# Side-chain swaps in an antibody Fv against a PPM-type phosphatase domain-containing protein

Target sequence: MIVARGLQMVDNEIAQNCVSEIAKHSPFGKEGISFEIQDDFQFVLLSVVTDGVSDVSPLDRKRIAALVDGIVPKRSGEYSWMVNFTLNGKIFDSYFGGDLLSPDSGL

Starting Fv: VH: QVQLVQSGAEVKKPGASVKVSCKASGYTFTDLFIHWVRQAPGQGLEWMGWIDPGDGDTNYAQKVQGRVTMTADTSTSTAYMDLRSLRSDDTAVYYCARFTTLIGLVVWGQGTTVTVSS VL: DIVMTQTPLSLSVTPGQPASISCKSSQSDLESDGFTYYYWYLQKPGQPPQLLIYEISGRYSGVPDRFSGSGSGTDFTLKISRVEAEDVGIYYCMQFFRGSYTFGQGTKVEIK

Predicted starting complex, target first:
């Protein structure tokens, strides 16, 4: 008997908690945040629309990534989340993390 | 045609409660926070708090913490602000406003006058 | 608690002349690593407030280009390059910080 995934899976509740925490603690509202769960409940992709405001600072983007990192379960040796920031439908910055090191660069 | 339409004026005595409604239309009600802002006669704007209609979570300004309850009814797309233990300095126009990501409070209700007098 | 201080509190302007309104936040530099956003609103007589400027200098849709915002740190300024009669009202700055909002006390602008 193996405790497969001794860690929590990434489900809709976890993804929605990420959206909610971003909306509560930042000027990004829920209407600009979407998610997709990938890899059979092992990975969450969040997309944050900046609505044409390209001056959202790199520090604010890192703060959002840190909120996500605090919520999504970590998987040994794996990334478990990514946050994309979009302007007019195009990704201009990305952060990712999990049991790997700091999400301190994108793309 | 995004609109926020508020309930009518109220006259209350000290110690009573008031419940102001804010009916939203023209967008998905659960997508955006509703804020409440009041303005006493001849005074400036005072933020009271917000509600997330999607999960019912709230954040209240410290000055009204303990006396205010904000709720939302998703079946009628209506937000409510209930202020208890009214005092004469609660006399104000009460606005609801909808938050828009990064842009701020863009759509405002028409305001509801609440008068607290003995 | 954050206090937003506006100066002046009242301003009487000859039509066509510039106007400038300052707003200062009491937020300390030690707290500057949180989410902090600044806005300007105009409340015309008998109306709800309307957004002019978001995030220091972003002009909201339909706002004339005679309005501009600037600032850094805890000091912010709204400028009107040429005041018109329709600009009469009370101007408020507002700060978002850590999920909470704070208005300045307002600046009444009149035409003389």
């Amino acid at each position: 008997m193996i405790v497969a995934r001794g860690l929590q899976m990434v489900d809709n509740e976890i993804a929605q908690n990420c959206v909610s925490e971003i909306a509560k603690h930042s000027p990004f509202g829920k209407e600009g945040i979407s998610f997709e769960i990938q890899d059979d409940f092992q990975f969450v992709l969040l997309s944050v629309v900046t609505d044409g405001v390209s001056d959202v600072s790199p520090l604010d983007r890192k703060r959002i990534a840190a909120l996500v990192d605090g919520i999504v379960p970590k998987r040994s040796g794996e990334y478990s989340w990514m946050v994309n920031f979009t302007l007019n439908g195009k990704i201009f910055d990305s952060y990712f993390g999990g049991d790997l090191l700091s999400p301190d660069s994108g793309l | 045609q995004v609109q926020l339409v508020q309930s009518g004026a109220e006259v209350k005595k000290p110690g009573a409660s008031v419940k102001v409604s804010c009916k939203a239309s023209g967008y998905t009600f659960t997508d955006l926070f509703i804020h409440w802002v009041r303005q006493a006669p001849g005074q400036g704007l005072e933020w009271m708090g917000w509600i997330d209609p999607g999960d019912g979570d709230t954040n209240y300004a410290q000055k009204v913490q303990g006396r205010v309850t904000m709720t939302a009814d998703t079946s009628t797309s209506t937000a409510y602000m209930d202020l208890r233990s009214l005092r004469s300095d609660d006399t104000a126009v009460y606005y609801c406003a909808r938050f828009t990501t990064l842009i701020g409070l863009v759509v405002w209700g028409q305001g509801t006058t609440v008068t607290v007098s003995s | 608690d954050i206090v937003m201080t506006q100066t002046p509190l009242s301003l009487s302007v000859t039509p066509g002349q510039p106007a400038s309104i300052s707003c200062k936040s009491s937020q300390s530099d030690l707290e500057s690593d949180g989410f902090t956003y600044y806005y300007w609103y105009l409340q015309k007589p008998g109306q709800p407030p309307q957004l002019l400027i978001y995030e220091i200098s972003g002009r909201y849709s339909g706002v004339p280009d005679r309005f501009s915002g600037s600032g850094s740190g805890t000091d912010f300024t709204l400028k009107i390059s040429r005041v018109e009669a329709e600009d009469v009202g009370i101007y408020y700055c507002m700060q978002f910080f850590r999920g909470s909002y704070t208005f300045g006390q307002g600046t009444k602008v009149e035409i003389k």

The target is a bacterial PPM-type phosphatase domain-containing protein, or possibly one domain of it. The site centres on a loop carrying P27 and F28, flanked by the charged K24, K30 and E31. Alongside lie the T50–V56 loop and a helix bearing D60, R63 and I64.

Binder residues take the prefix H: or L: for the heavy or light chain, target residues take none, and numbering is sequential along each chain. All structures and binding changes are computed, with no measurement to confirm them.

## Trial 1: T to S at position H:101

In CDR-H3, H:T101 rests against F28 and hydrogen-bonds to E31 and the G29 backbone. Predicted affinity improves with serine, which enters the working design. It settles against G29, keeping that hydrogen bond and its backbone bond to E31, but giving up F28 and the side-chain bond to E31. A smaller hydroxyl side chain probably fits this turn more easily.

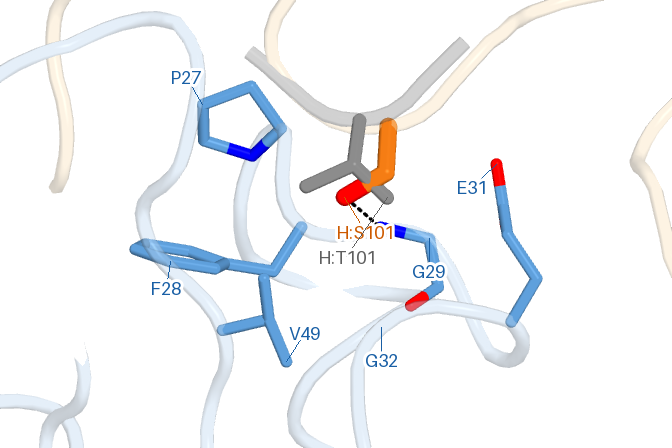
T to S at position H:101, with the old side chain gray, the new one orange, and target residues including F28, G29 and E31 blue. In every panel, a dashed line is a polar contact in that particular model; the text counts only contacts that most of the models share.

## Trial 2: S to Y at position L:32, F to W at L:35, G to K at L:99

In CDR-L1, the L:S32 backbone bonds to R63, while L:F35 lies between H25–P27 and the D60 helix. L:G99 in CDR-L3 grazes K24 and H25. Together, these swaps are a predicted setback and are dropped. The tryptophan trades H25 and R63 for F28 and V56, the lysine meets K24 and H25, and the L:32–R63 and L:Y37–D60 bonds disappear. Bulk or charge repulsion could be responsible, but neither is isolated.

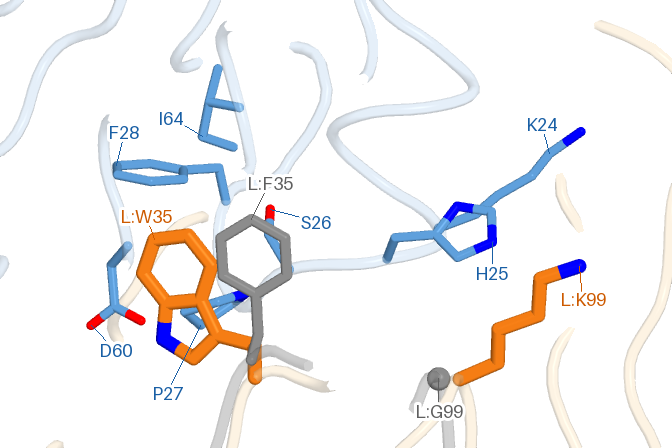
F to W at position L:35 and G to K at L:99, with K24–F28, D60 and I64.

## Trial 3: F to R at position L:35

L:F35, bridging P27 and I64, now changes alone. The computed outcome is a steep decline, so phenylalanine stays. The complex cannot be modelled reliably, though a positive charge plausibly suits this partly nonpolar spot beside R63 poorly.

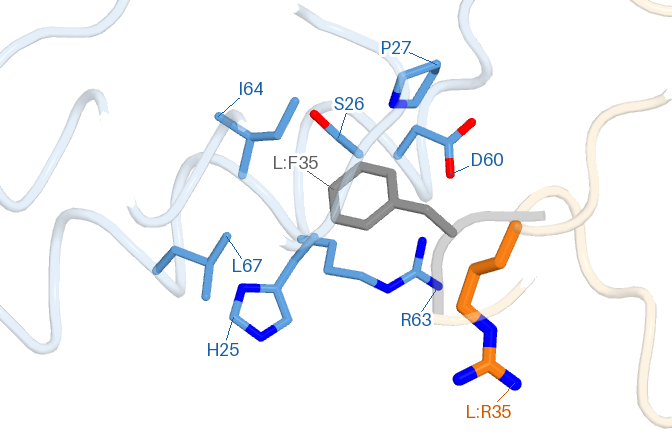
F to R at position L:35, with P27, D60, R63 and I64.

## Trial 4: L to Y at position H:32

H:L32 in CDR-H1 leans on E31. The swap seems to help predicted binding greatly and is carried forward. Tyrosine also touches just E31. Its ring may cover that side chain better, but the contacts do not explain so large a gain.

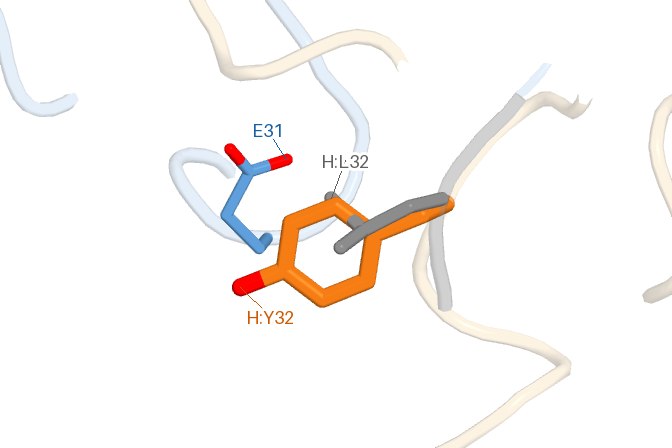
L to Y at position H:32, beside E31.

## Trial 5: T to E at position H:100, G to N at L:58, F to N at L:96

H:T100 in CDR-H3 brushes E31, L:G58 in CDR-L2 has no lasting contact, and L:F96 in CDR-L3 covers H25–P27. Predicted affinity rises, and all three swaps join the working design. The new residues only skim the target: H:E100 at E31, L:N58 at G52–S54, and L:N96 at S26 and P27. Nearby, H:F99 gains G29, H:S101 gains F28 and the L:F35 backbone bonds to D60, while other CDR-L1 bonds to R63 and D60 go. The interface may be resettling, and no single swap can take the credit.

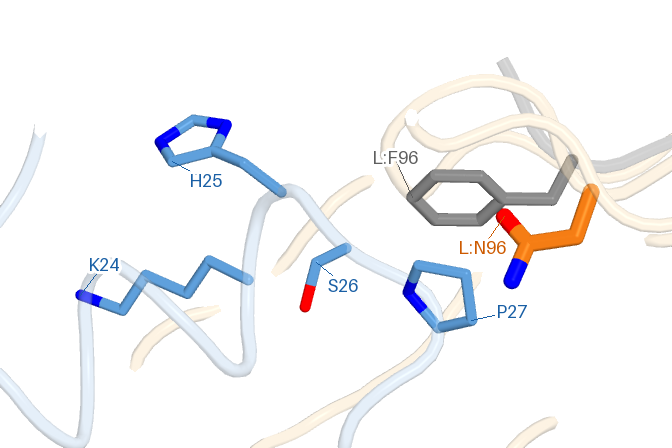
F to N at position L:96, beside K24–P27.

## Trial 6: Y to N at position L:54

The framework residue L:Y54 lies against G52 and V53 and bonds to the G52 backbone. Introduced here, asparagine is about neutral for predicted binding and is not kept. It preserves the bond but loses the packing, while H:I103 reaches G52 and CDR-L1 regains backbone bonds to R63. The ring appears dispensable.

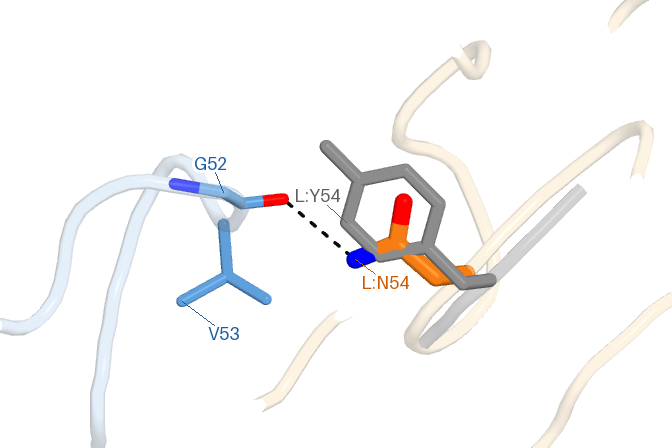
Y to N at position L:54, with G52 and V53.

## Trial 7: S to D at position H:101

H:S101 nestles against F28 and G29, bonding to G29 and E31. The modelled result is a large drop in binding, so serine remains. Aspartate keeps those bonds but brings its negative charge close to E31, and repulsion is the likely cost.

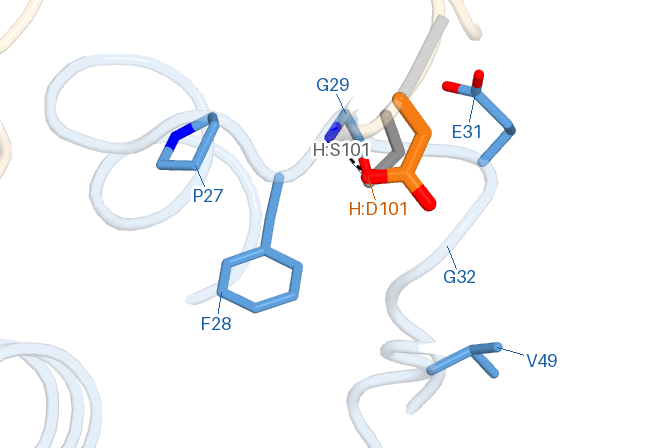
S to D at position H:101, with F28, G29 and E31.

## Trial 8: L to G at position H:102

H:L102 in CDR-H3 sits among P27, F28, T50 and V53, with a main-chain hydrogen bond to P27. Glycine is predicted to hurt binding badly and is discarded. The bond survives but the side-chain packing vanishes, presumably leaving a hollow between the two target loops.

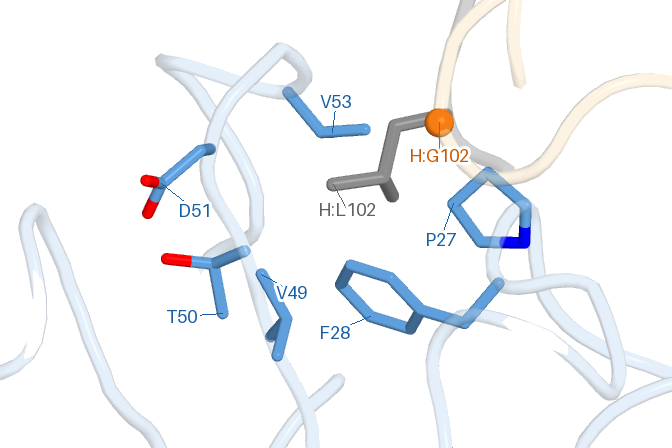
L to G at position H:102, with P27, F28, T50 and V53.

## Trial 9: L to F at position H:102

The same leucine, spanning both loops, becomes aromatic. Predicted affinity falls, and leucine stays. The ring holds P27 and F28 but exchanges T50 and V53 for D55 and V56, while L:Y54 loses G52. It may be too large to sit where leucine does.

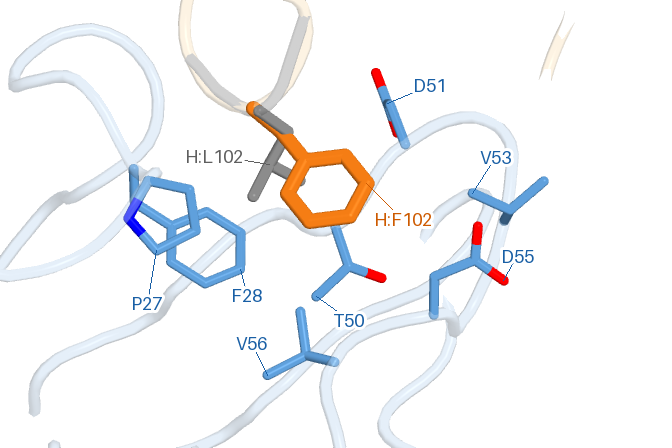
L to F at position H:102, with P27, F28, D55 and V56.

## Trial 10: L to W at position H:102

A larger ring now replaces the leucine between F28 and V53. This is a severe setback for computed binding and is left behind. Tryptophan reaches D51, D55 and V56, even bonding to the D51 backbone, yet it too loses T50 and V53. Extra reach apparently cannot make up for fit.

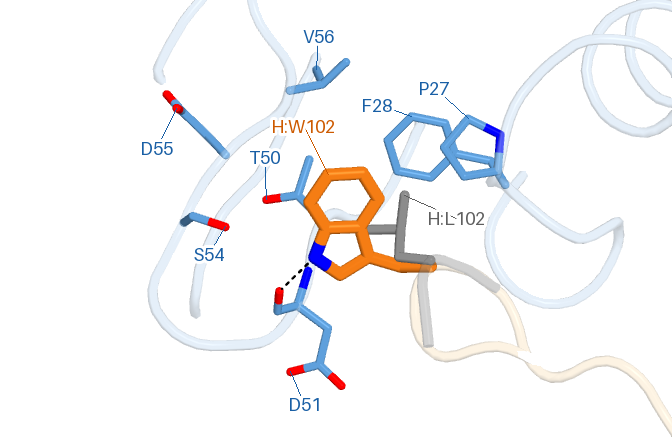
L to W at position H:102, with F28, D51, D55 and V56.

## Trial 11: N to M at position L:96

L:N96 makes only glancing contact with S26 and P27. The predicted outcome is essentially no change, so asparagine remains. Methionine sits more firmly against both, while L:F35 loses L67 and its bond to D60. As with the original phenylalanine, closer packing here seems to buy little.

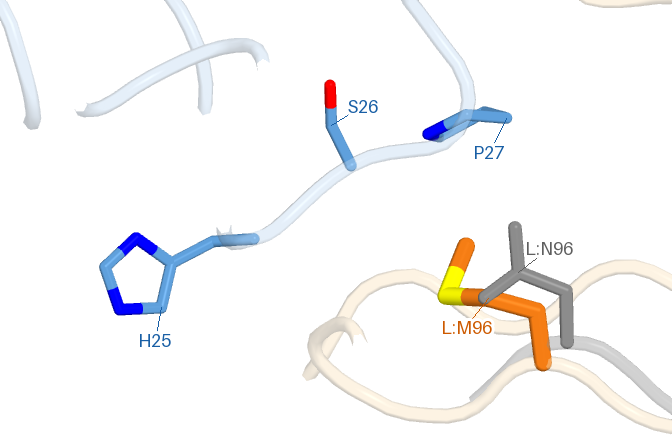
N to M at position L:96, beside H25, S26 and P27.

## Trial 12: S to G at position H:101, F to L at L:35, N to K at L:58

H:S101 holds the G29 turn, L:F35 spans H25–P27 and the helix, and L:N58 skims G52–S54. The combination seems to hurt modelled binding greatly and is dropped. Glycine loses F28 and G29, and leucine loses H25–P27 and L67. These losses may outweigh the lysine's new salt bridges to D51 and D55, though the effects cannot be separated.

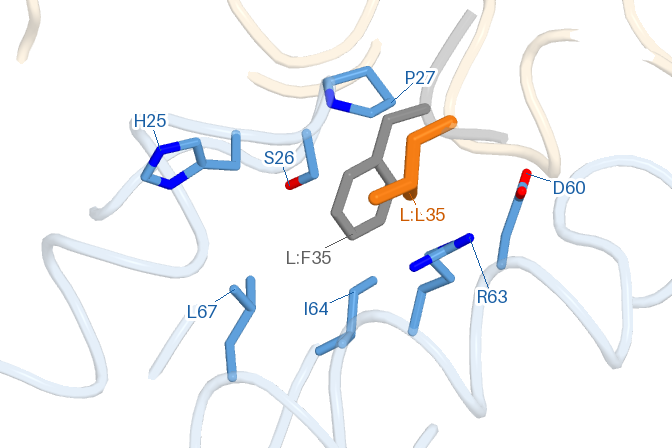
F to L at position L:35, with H25–P27, D60, R63 and I64.

## Trial 13: F to D at position H:33, D to W at H:52, N to L at L:58

H:F33 in CDR-H1 touches A23, K24 and K30, H:D52 in CDR-H2 forms a salt bridge with K30, and L:N58 borders G52–S54. Predicted affinity is heavily compromised, and the working design stands. No trustworthy arrangement of the complex emerges. Removing both a ring and an acid around K30 is a plausible cause, but no swap can be singled out.

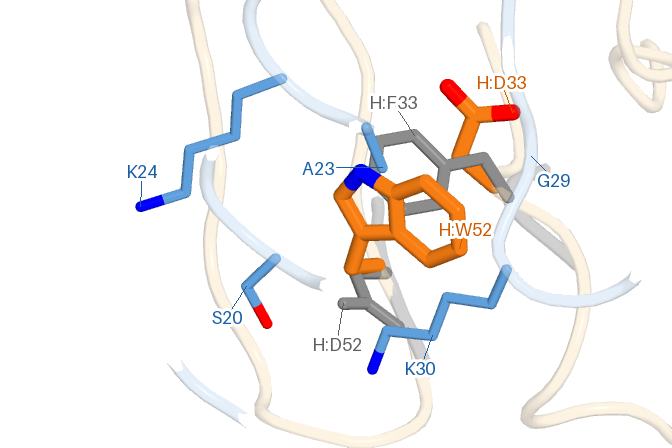
F to D at position H:33 and D to W at H:52, with A23, K24 and K30.

## Trial 14: L to Q at position H:102

The leucine against P27, F28, T50 and V53 turns polar. Glutamine sets predicted binding back and is not adopted. It bonds to the D51 backbone and still touches F28 and T50, but no longer packs against P27 or V53. The pocket seems to prefer a nonpolar occupant.

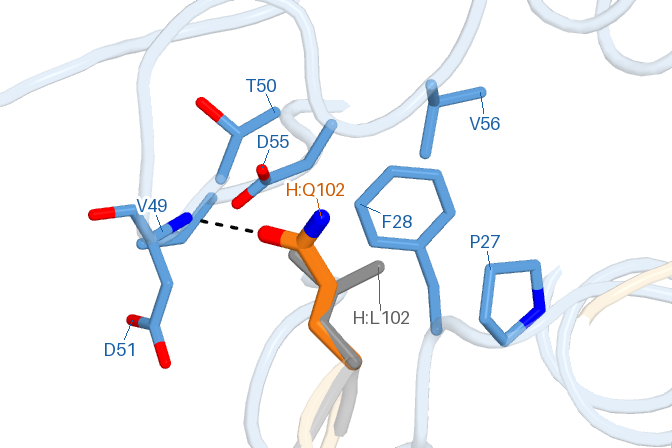
L to Q at position H:102, with P27, F28, T50 and D51.

## Trial 15: G to Y at position H:54

H:G54 in CDR-H2 just reaches K30. The computed outcome is a decline, so glycine stays. Tyrosine finds Q16, but the salt bridge from H:D55 to K24 is lost, suggesting that the bulk disturbs this acidic loop.

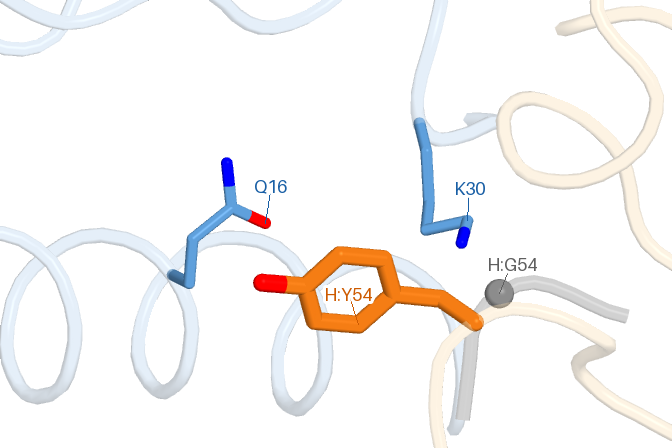
G to Y at position H:54, with Q16 and K30.

## Trial 16: F to Y at position H:99

H:F99 in CDR-H3 rests on P27 and G29. The swap seems not to matter for predicted binding and is not retained. Tyrosine adds a hydrogen bond to the P27 backbone but loses G29, perhaps an even trade.

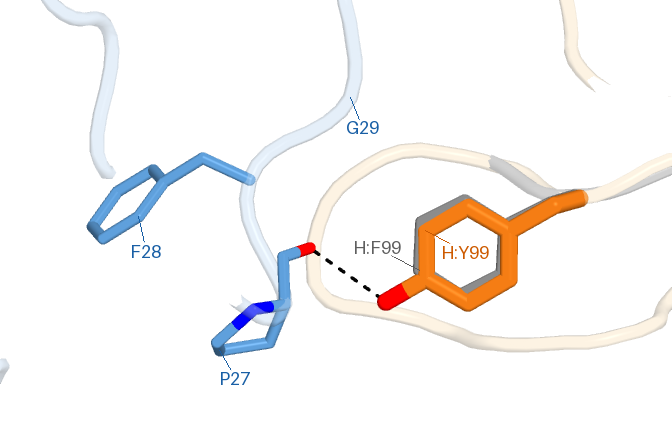
F to Y at position H:99, with P27, F28 and G29.

## Trial 17: W to D at position H:50

H:W50 in CDR-H2 lies along K24. Predicted affinity weakens, and tryptophan stays. Aspartate makes no persistent contact despite its complementary charge, and the H:D55–K24 salt bridge goes too. The ring probably helps hold that lysine in place.

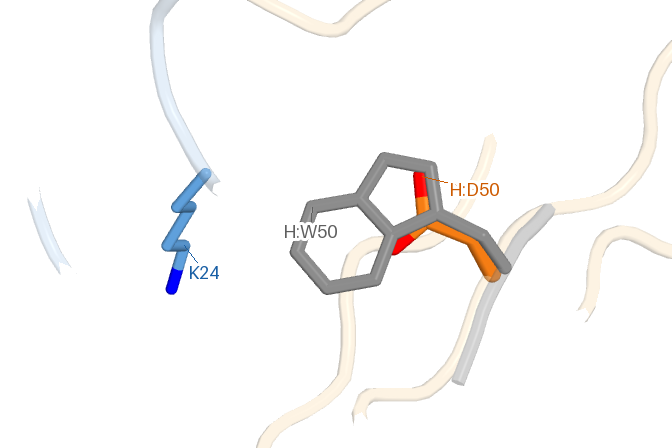
W to D at position H:50, beside K24.

## The resulting design and what the target wants

The best design of the series is predicted to bind far better than the start, with a confidently modelled interface. It carries H:Y32, H:E100, H:S101, L:N58 and L:N96.

Final Fv: VH: QVQLVQSGAEVKKPGASVKVSCKASGYTFTDYFIHWVRQAPGQGLEWMGWIDPGDGDTNYAQKVQGRVTMTADTSTSTAYMDLRSLRSDDTAVYYCARFESLIGLVVWGQGTTVTVSS VL: DIVMTQTPLSLSVTPGQPASISCKSSQSDLESDGFTYYYWYLQKPGQPPQLLIYEISNRYSGVPDRFSGSGSGTDFTLKISRVEAEDVGIYYCMQNFRGSYTFGQGTKVEIK

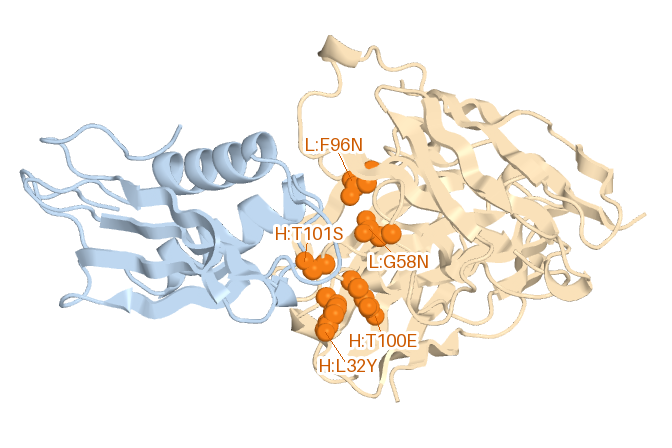
The whole final complex, with the target pale blue, the binder pale orange and side chains that differ from the start as orange spheres.

The predictions favor a close fit around P27–G29: a medium aliphatic side chain at H:102, a small uncharged hydroxyl at H:101, and phenylalanine at L:35 bridging to the helix. They strongly prefer tyrosine to leucine at H:32, against E31. Around K24 and K30 they favor tryptophan at H:50 and glycine at H:54. The H:F33 ring and the acids H:D52, H:D55 and H:D57 also engage those lysines, although none is tested alone. Positions L:54, L:96 and H:99 tolerate the alternatives tried.

The predictions argue against an acid at H:101, arginine at L:35, and emptying, overfilling or adding polarity to the H:102 pocket. An extra hydrogen bond or salt bridge is not expected to pay if it costs this central packing.